# Editing an antibody Fv against a transcriptional regulator

The starting design was an antibody Fv that met its target, a transcriptional regulator, with all six CDR loops.

Target: MRLIEPGEHEGFLSTLHRKGMVERDFDIQETDTTDPKSDENCGIQGYVSITRLSTHVTKEYPICDESDWLQHFRKDLDDGVFGRRH

Starting design: VH: QVQLQQSGPRLVRPSQTLSLTCAISGDSVSARGTSLSWIRQSPSRGLEWLGRTIITRKNRNDYAVSVKSRITVNPDTSRNQFTLQLNSVTPEDTALYYCARESFNVAGDEEPGGGYWGQGTLVTVSS VL: QSALTQPASVSGSPGQSITISCTGTSSDVEDDEALNWYQQHPDKAPKVLLYEVDVRASGVSSRFSGSKSGNTASLTISGLQAEDQADYHCSSLDVDFQTVFGGGTKLTVL

The two are predicted to dock like this:
């Protein structure tokens, strides 16, 4: 996990546990895309792709200094984007 | 409207490779989060899932244990299609083969989850 | 052999309600998040009716409903119509995220 900080990964796992969800139902991928041609204020360093395997839903979140992918993931999870909450 | 159209041979000899193609219209095969699957059906085993590719930046492949050593599922974004390759076929691989595209979400997104299946290709494996 | 058990056949008269069961083994895959129902008319591909136990796919009539109690899921068709005559399949994920189908149920409308 080169782009995801250890604390962010712990937060991701904690979020799943609090929702009664299991880690193995989620596939998390990070992709380093370092794109210097975009706006230098928030150069996208990569993406986090999160798939819930039981519903086949994938969402992608940019990683940059001004973006909190974990907060956006939590909101999507609370909104039912990845399927029914438990 | 999303449609899946299958093509491929109806007769394959034992030990050869079965190759089937599934073309998608009305949506993109490269849409992230799309689950692209192959399923087969026979009178003796009913519906049997073979494998899937979930389209991400790195793609995720899952294959049924019974065929894992012989199967590959590949997306082809340039042709908006995906393929099944099943190596070293035997008469036990005789079946009606389906492709499917599924995504099941329930909130805040585009239309609710849809499942689209091809019409099926009957493949006979015999000498 | 299928790990999901369905009755081989069920019948009903027009206007009645019928229920088709799908019983799994005691495993993590029996969590209700990944249980789907498919309808298959003769010589046609399966079509998704319900996913996540009880969520109707786009365009599916409210006459179709789902439930789960323990390791048994149920598909209920109310107001039975002639066009409901078809095969019905359940599916779920096992602990290794392999999709598993039930053996199928033939519904006859008399």

Binder residues carry H: (heavy) or L: (light), target residues have no prefix, and numbering is sequential along each chain. All structures and outcomes here are predictions, with no experimental measurements behind them.

The heavy chain lay across the target's strands, with salt bridges to Asp27 and Glu60. The light chain covered helical residues 24–25 and 53–55 and paired acidic side chains with Arg52 and Arg84. Each mutant was compared with the reference, the best design up to that point.

## H:V106H/L:E33Y/L:D54Q

H:Val106 had rested on Gly83, L:Glu33 had paired with Arg52 and touched His86, and L:Asp54 had paired with Arg84. Predicted affinity following these edits turned out lower. No reliable pose emerged. Removing two acids from a basic patch may have hurt, but the edits' effects could not be separated.

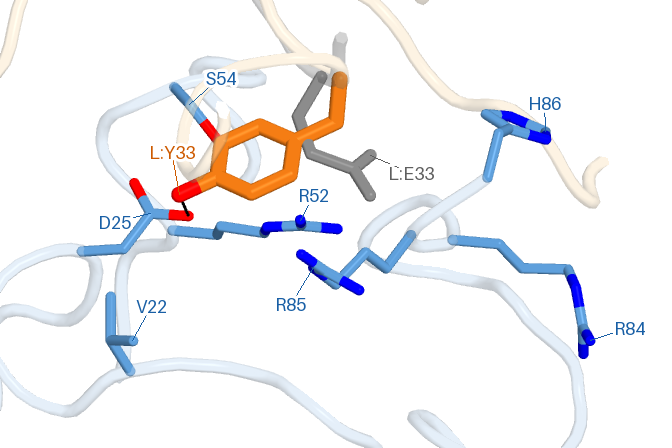
L:E33Y near Arg52, Arg84 and His86, with the old side chain gray, the new one orange and target residues blue. In every panel, a dashed line is a polar contact in that particular model; the text follows the consensus of the predictions, so the two can differ.

## L:L93I

L:Leu93, in CDR-L3, had packed against Ser54. The isoleucine mutant was predicted to bind less tightly than the reference and could not be placed with confidence. Isoleucine is equally large but branches nearer the backbone, so shape probably mattered here.

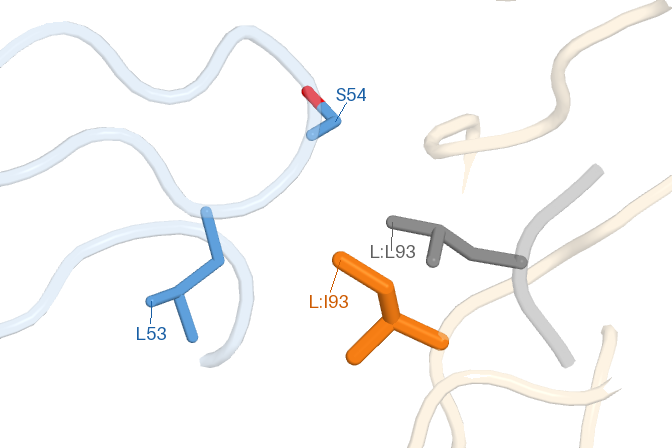
L:L93I beside Leu53 and Ser54.

## L:V95R

L:Val95 had only grazed Arg24. With arginine there, modelled binding stayed put, and the edit was not kept. The new side chain also just brushed Arg24, suggesting a peripheral position, while H:Ala107 lost contact with Gly80.

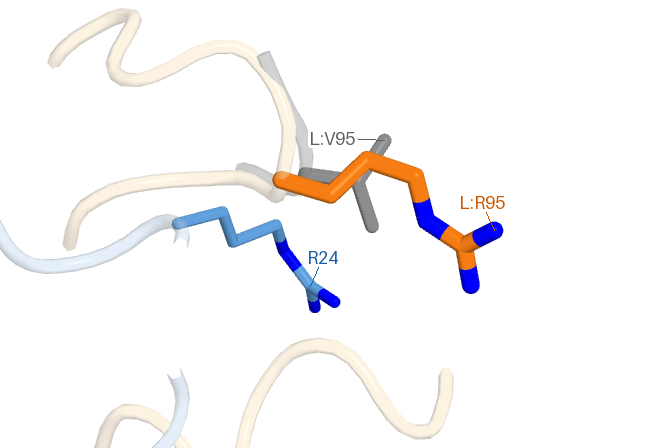
L:V95R beside Arg24.

## H:R32S/H:S35P/L:D32Y

In CDR-H1, H:Arg32 had paired with Glu60 and H:Ser35 had hydrogen-bonded to His56; L:Asp32 had skimmed His86. Computed affinity turned out essentially unchanged, and the reference stood.

H:Ser32 brushed Thr58, H:Pro35 lay against His56, and L:Tyr32 found no lasting partner. In the shifted pose, H:Arg52 and H:Ile54 engaged His56, perhaps offsetting contacts lost with Glu60, Thr51, Gln29 and Asp27.

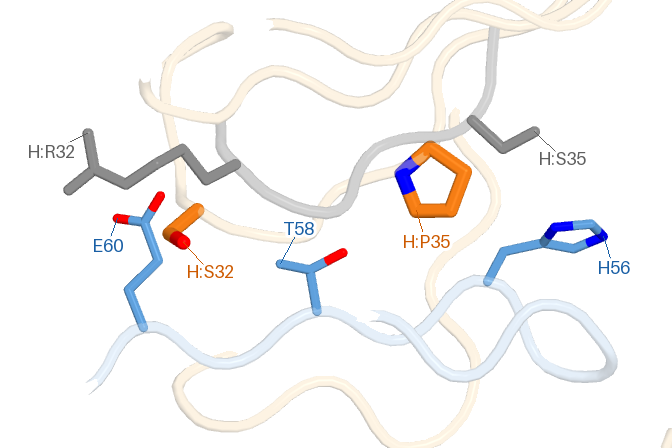
H:S35P/H:R32S with His56, Thr58 and Glu60.

## H:E102R

H:Glu102, in CDR-H3, had scarcely reached His56. This charge-reversed mutant was predicted to bind less tightly than the reference. It gave no dependable pose, and so faint an original contact did not explain the loss.

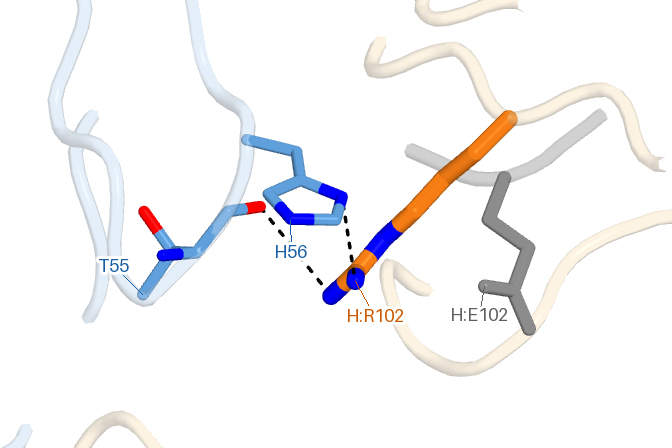
H:E102R near Thr55 and His56.

## H:R60N

H:Arg60, in CDR-H2, had formed a salt bridge with Asp27 and leaned on Leu53. With asparagine there, predicted binding went down and the pose became uncertain. A short, neutral side chain probably could replace neither arginine's reach nor its charge.

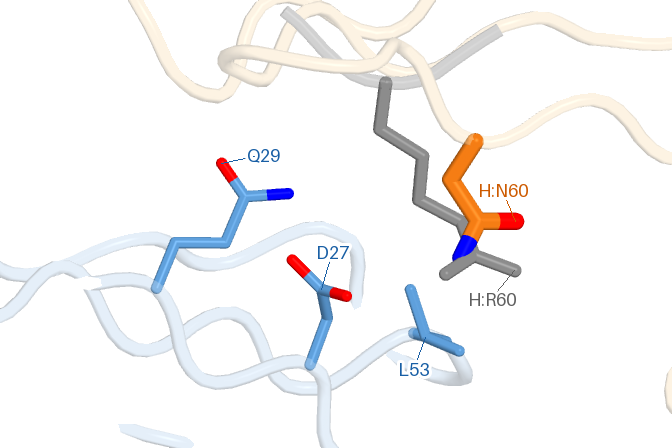
H:R60N with Asp27, Gln29 and Leu53.

## H:I54L/H:F104S/L:E33Y

H:Ile54 had touched Thr51, H:Phe104 had held Thr55 through packing and a backbone hydrogen bond, and L:Glu33 had paired with Arg52. Expected affinity turned out about the same, so the reference remained.

The pose moved: H:Leu54 met Thr51 and His56, H:Ser104 made no stable contact, and L:Tyr33 lay against Arg84 and His86. The salt bridge to Arg52 thus seemed dispensable in this setting, possibly because new packing compensated.

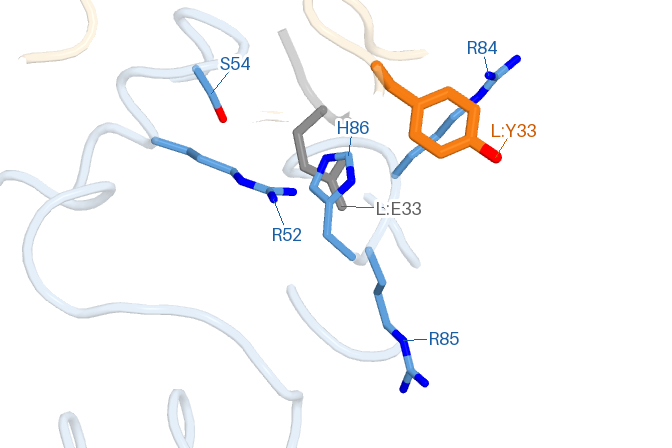
L:E33Y with Arg52, Arg84 and His86.

## H:E102L/H:F104N/H:N105V

These CDR-H3 edits replaced H:Glu102, which had grazed His56, along with H:Phe104 on Thr55 and H:Asn105 on Val57. The mutant was predicted to bind less tightly than the reference and had no trustworthy pose. The loop's shape may have changed, though no single edit could be blamed.

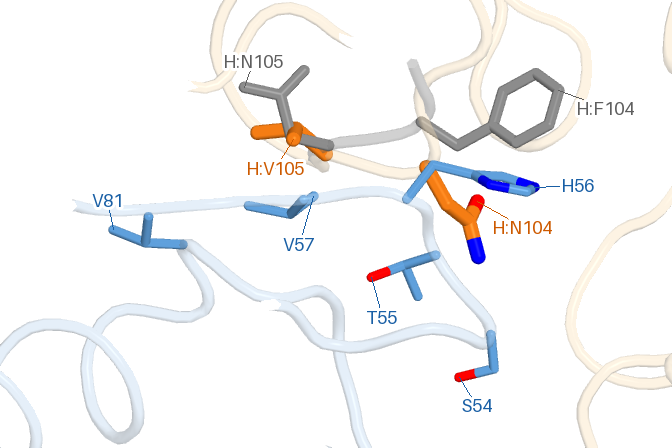
H:F104N/H:N105V near Thr55, His56 and Val57.

## H:N59V/L:A34Q/L:D54W

H:Asn59 had brushed Gln29, L:Ala34 had sat against Ser54, and L:Asp54 had paired with Arg84. With these edits, computed binding went down, and the placement was unclear. Crowding at Ser54 and loss of the salt bridge were both plausible causes.

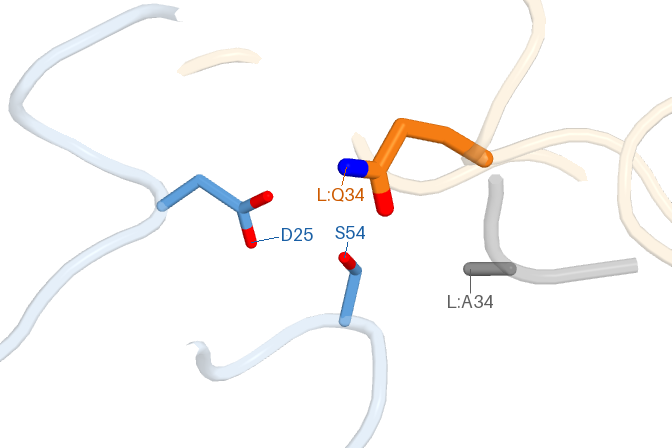
L:A34Q with Asp25 and Ser54.

## H:F104S

H:Phe104, which had packed against Thr55 and bonded to its backbone, was now edited alone. Predicted affinity turned out roughly unchanged, and the edit was set aside.

H:Ser104 had no persistent partner, and packing at Gly80, Gly83 and Ser54 was lost elsewhere. However, H:Arg57 gained a hydrogen bond to Tyr47 and L:Glu52 a salt bridge to Arg84, which may have balanced the losses.

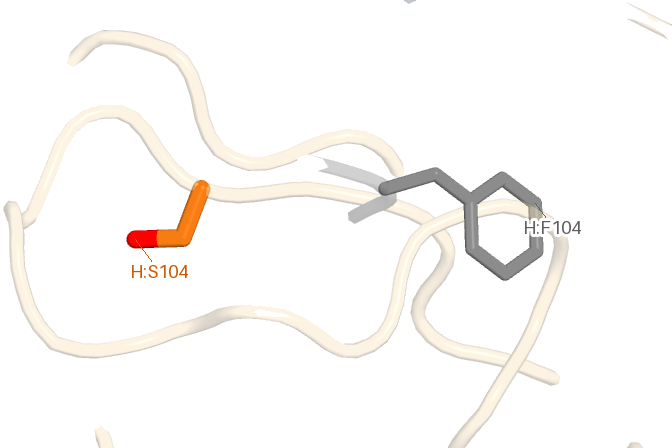
H:F104S, with the old binder laid onto the new pose and no target residue close enough to draw.

## H:G33K/H:E102R/H:A107V

H:Gly33 had skimmed His56 and Thr58, H:Glu102 had grazed His56, and H:Ala107 had rested on Gly80. This mutant was predicted to bind more tightly and became the reference.

The pose shifted, bringing H:Lys33 against Thr58 and H:Arg102 against His56, while H:Arg32 released Glu60. H:Val107 packed against Lys59 and Val81 and made a backbone hydrogen bond with Thr58. Valine favors extended backbones, so it may have helped CDR-H3 pair with the target strand, although its contribution was not isolated. H:E102R had been unfavorable alone, so its effect apparently depended on, or was outweighed by, the accompanying edits.

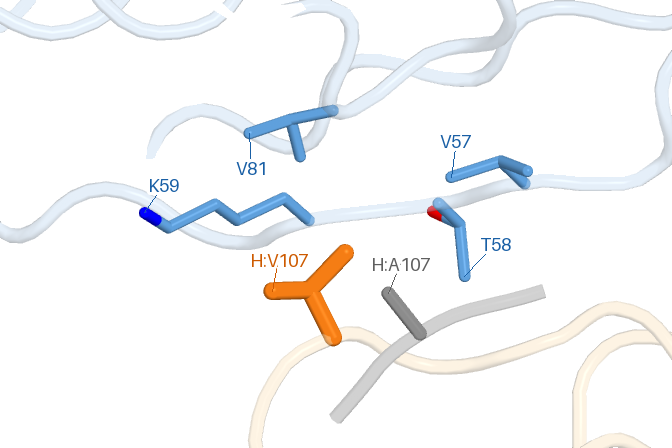
H:A107V with Thr58, Lys59 and Val81, the old binder laid onto the new pose.

## H:N105W/H:V107L/L:F97R

In the new reference, H:Asn105 had made backbone hydrogen bonds with His56 and Thr58, H:Val107 had held Thr58, Lys59 and Val81, and L:Phe97 had covered Arg24 and Asp25. With these edits, modelled binding went down sharply, and no convincing pose remained. Larger side chains may have disturbed the strand pairing, or L:Arg97 may have been repelled by Arg24.

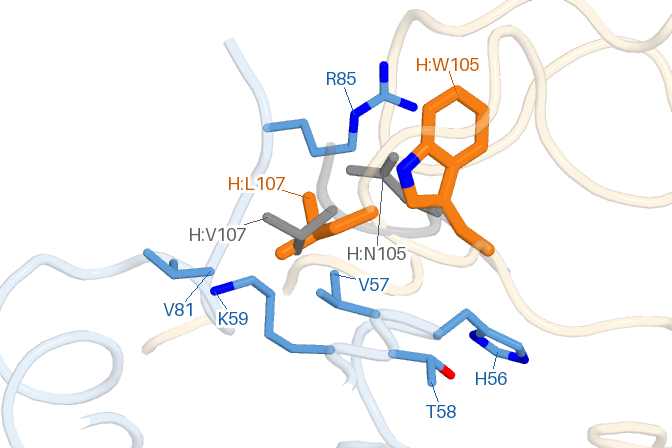
H:N105W/H:V107L near His56, Thr58, Lys59 and Val81.

## H:R57S

H:Arg57, originally paired with Glu60, had only brushed Gln29 and Thr31 in the reference. Predicted affinity following this edit turned out far higher, and the mutant became the reference.

H:Ser57 hydrogen-bonded to Asp27 and packed against Gln29, while H:Arg102 gained a hydrogen bond to the Thr55 backbone. Replacing a long, underused side chain with a small hydroxyl group probably let CDR-H2 settle against this polar strand.

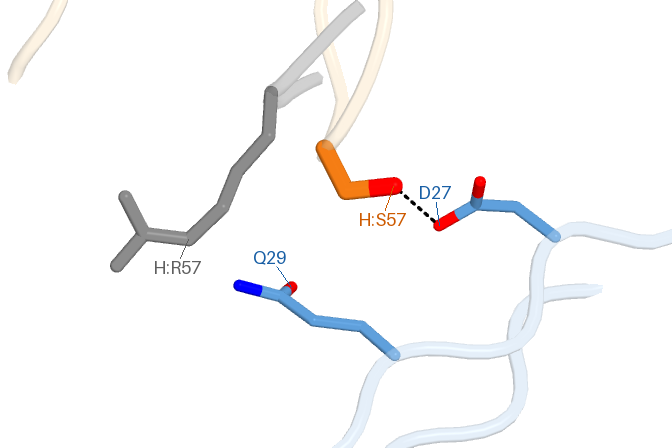
H:R57S with Asp27 and Gln29, the old binder laid onto the new pose.

## H:I54M/H:S103L/H:N105M

H:Ile54 had touched Leu53, H:Ser103 had grazed His56, and H:Asn105 had bonded to the backbone of His56 and Thr58. The mutant was predicted to bind about as tightly as the reference and was not kept.

Each new residue preserved those contacts, although interactions around Arg24 rearranged. H:Met105 was probably tolerated because the hydrogen bonds at that position used the main chain.

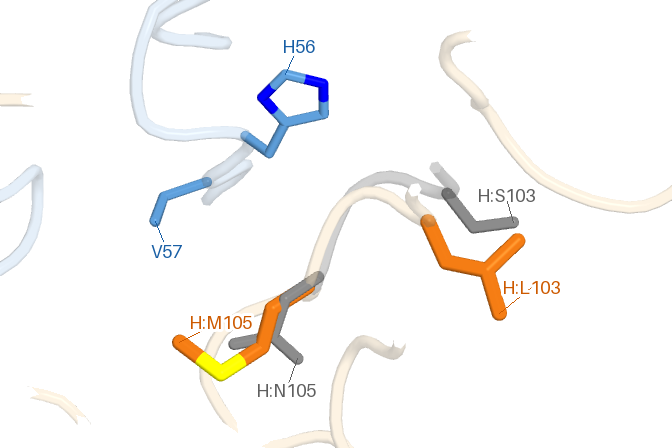
H:N105M/H:S103L beside His56 and Val57.

## H:K33P/H:R102I/L:D32L

H:Lys33 had hydrogen-bonded to Thr51, H:Arg102 had bonded to the Thr55 backbone while lying on His56, and L:Asp32 had skimmed Arg85. With these edits, predicted binding went down steeply.

H:Pro33 packed against Thr58 and H:Ile102 against His56, while L:Leu32 had no consistent contact. H:Ser35 and L:Glu33 also lost packing. Neither new heavy-chain side chain could donate a hydrogen bond, a likely cause of the decline, though the edits were not tested separately.

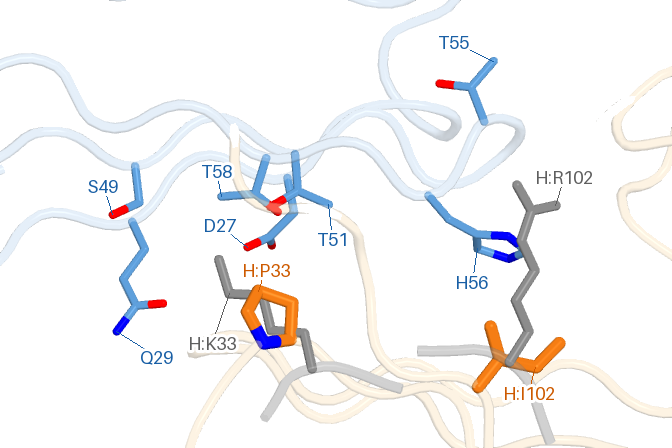
H:K33P/H:R102I with Thr51, Thr55, His56 and Thr58.

## The final design: H:G33K/H:R57S/H:E102R/H:A107V

The best design was predicted to bind far better than the start, with moderate confidence in its modelled interface.

Final design: VH: QVQLQQSGPRLVRPSQTLSLTCAISGDSVSARKTSLSWIRQSPSRGLEWLGRTIITSKNRNDYAVSVKSRITVNPDTSRNQFTLQLNSVTPEDTALYYCARRSFNVVGDEEPGGGYWGQGTLVTVSS VL: QSALTQPASVSGSPGQSITISCTGTSSDVEDDEALNWYQQHPDKAPKVLLYEVDVRASGVSSRFSGSKSGNTASLTISGLQAEDQADYHCSSLDVDFQTVFGGGTKLTVL

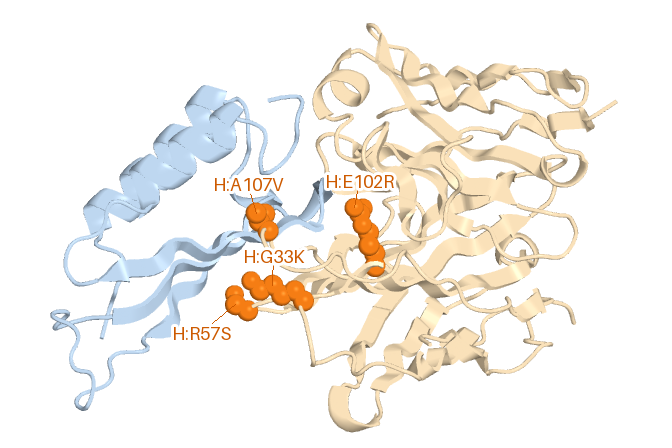
The final complex, with the target pale blue, the binder pale orange and side chains that differ from the start as orange spheres.

## What this target wanted from a binder

The predictions favored a CDR-H3 backbone paired with His56 and Thr58 through H:Asn105 and H:Val107, with the valine against Lys59 and Val81 and H:Phe104 over Thr51, Leu53 and His56. Around it, they favored long hydrogen-bond donors, H:Lys33 and H:Arg102, reaching Thr51 and Thr55. In that pose, the clearest single gain came from small, polar H:Ser57 facing Asp27 and Gln29.

The favored design also kept H:Arg60, framework H:Asp62 and aromatic L:Phe97 around Arg24, small L:Ala34 and aliphatic L:Leu93 on Ser54, and acidic L:Asp54 opposite Arg84.

The predictions argued against L:L93I, H:R60N and unaccompanied H:E102R in the starting design. The largest losses came from combined edits that either removed the heavy-chain donors or enlarged the strand-pairing residues while replacing L:Phe97 with a positive charge.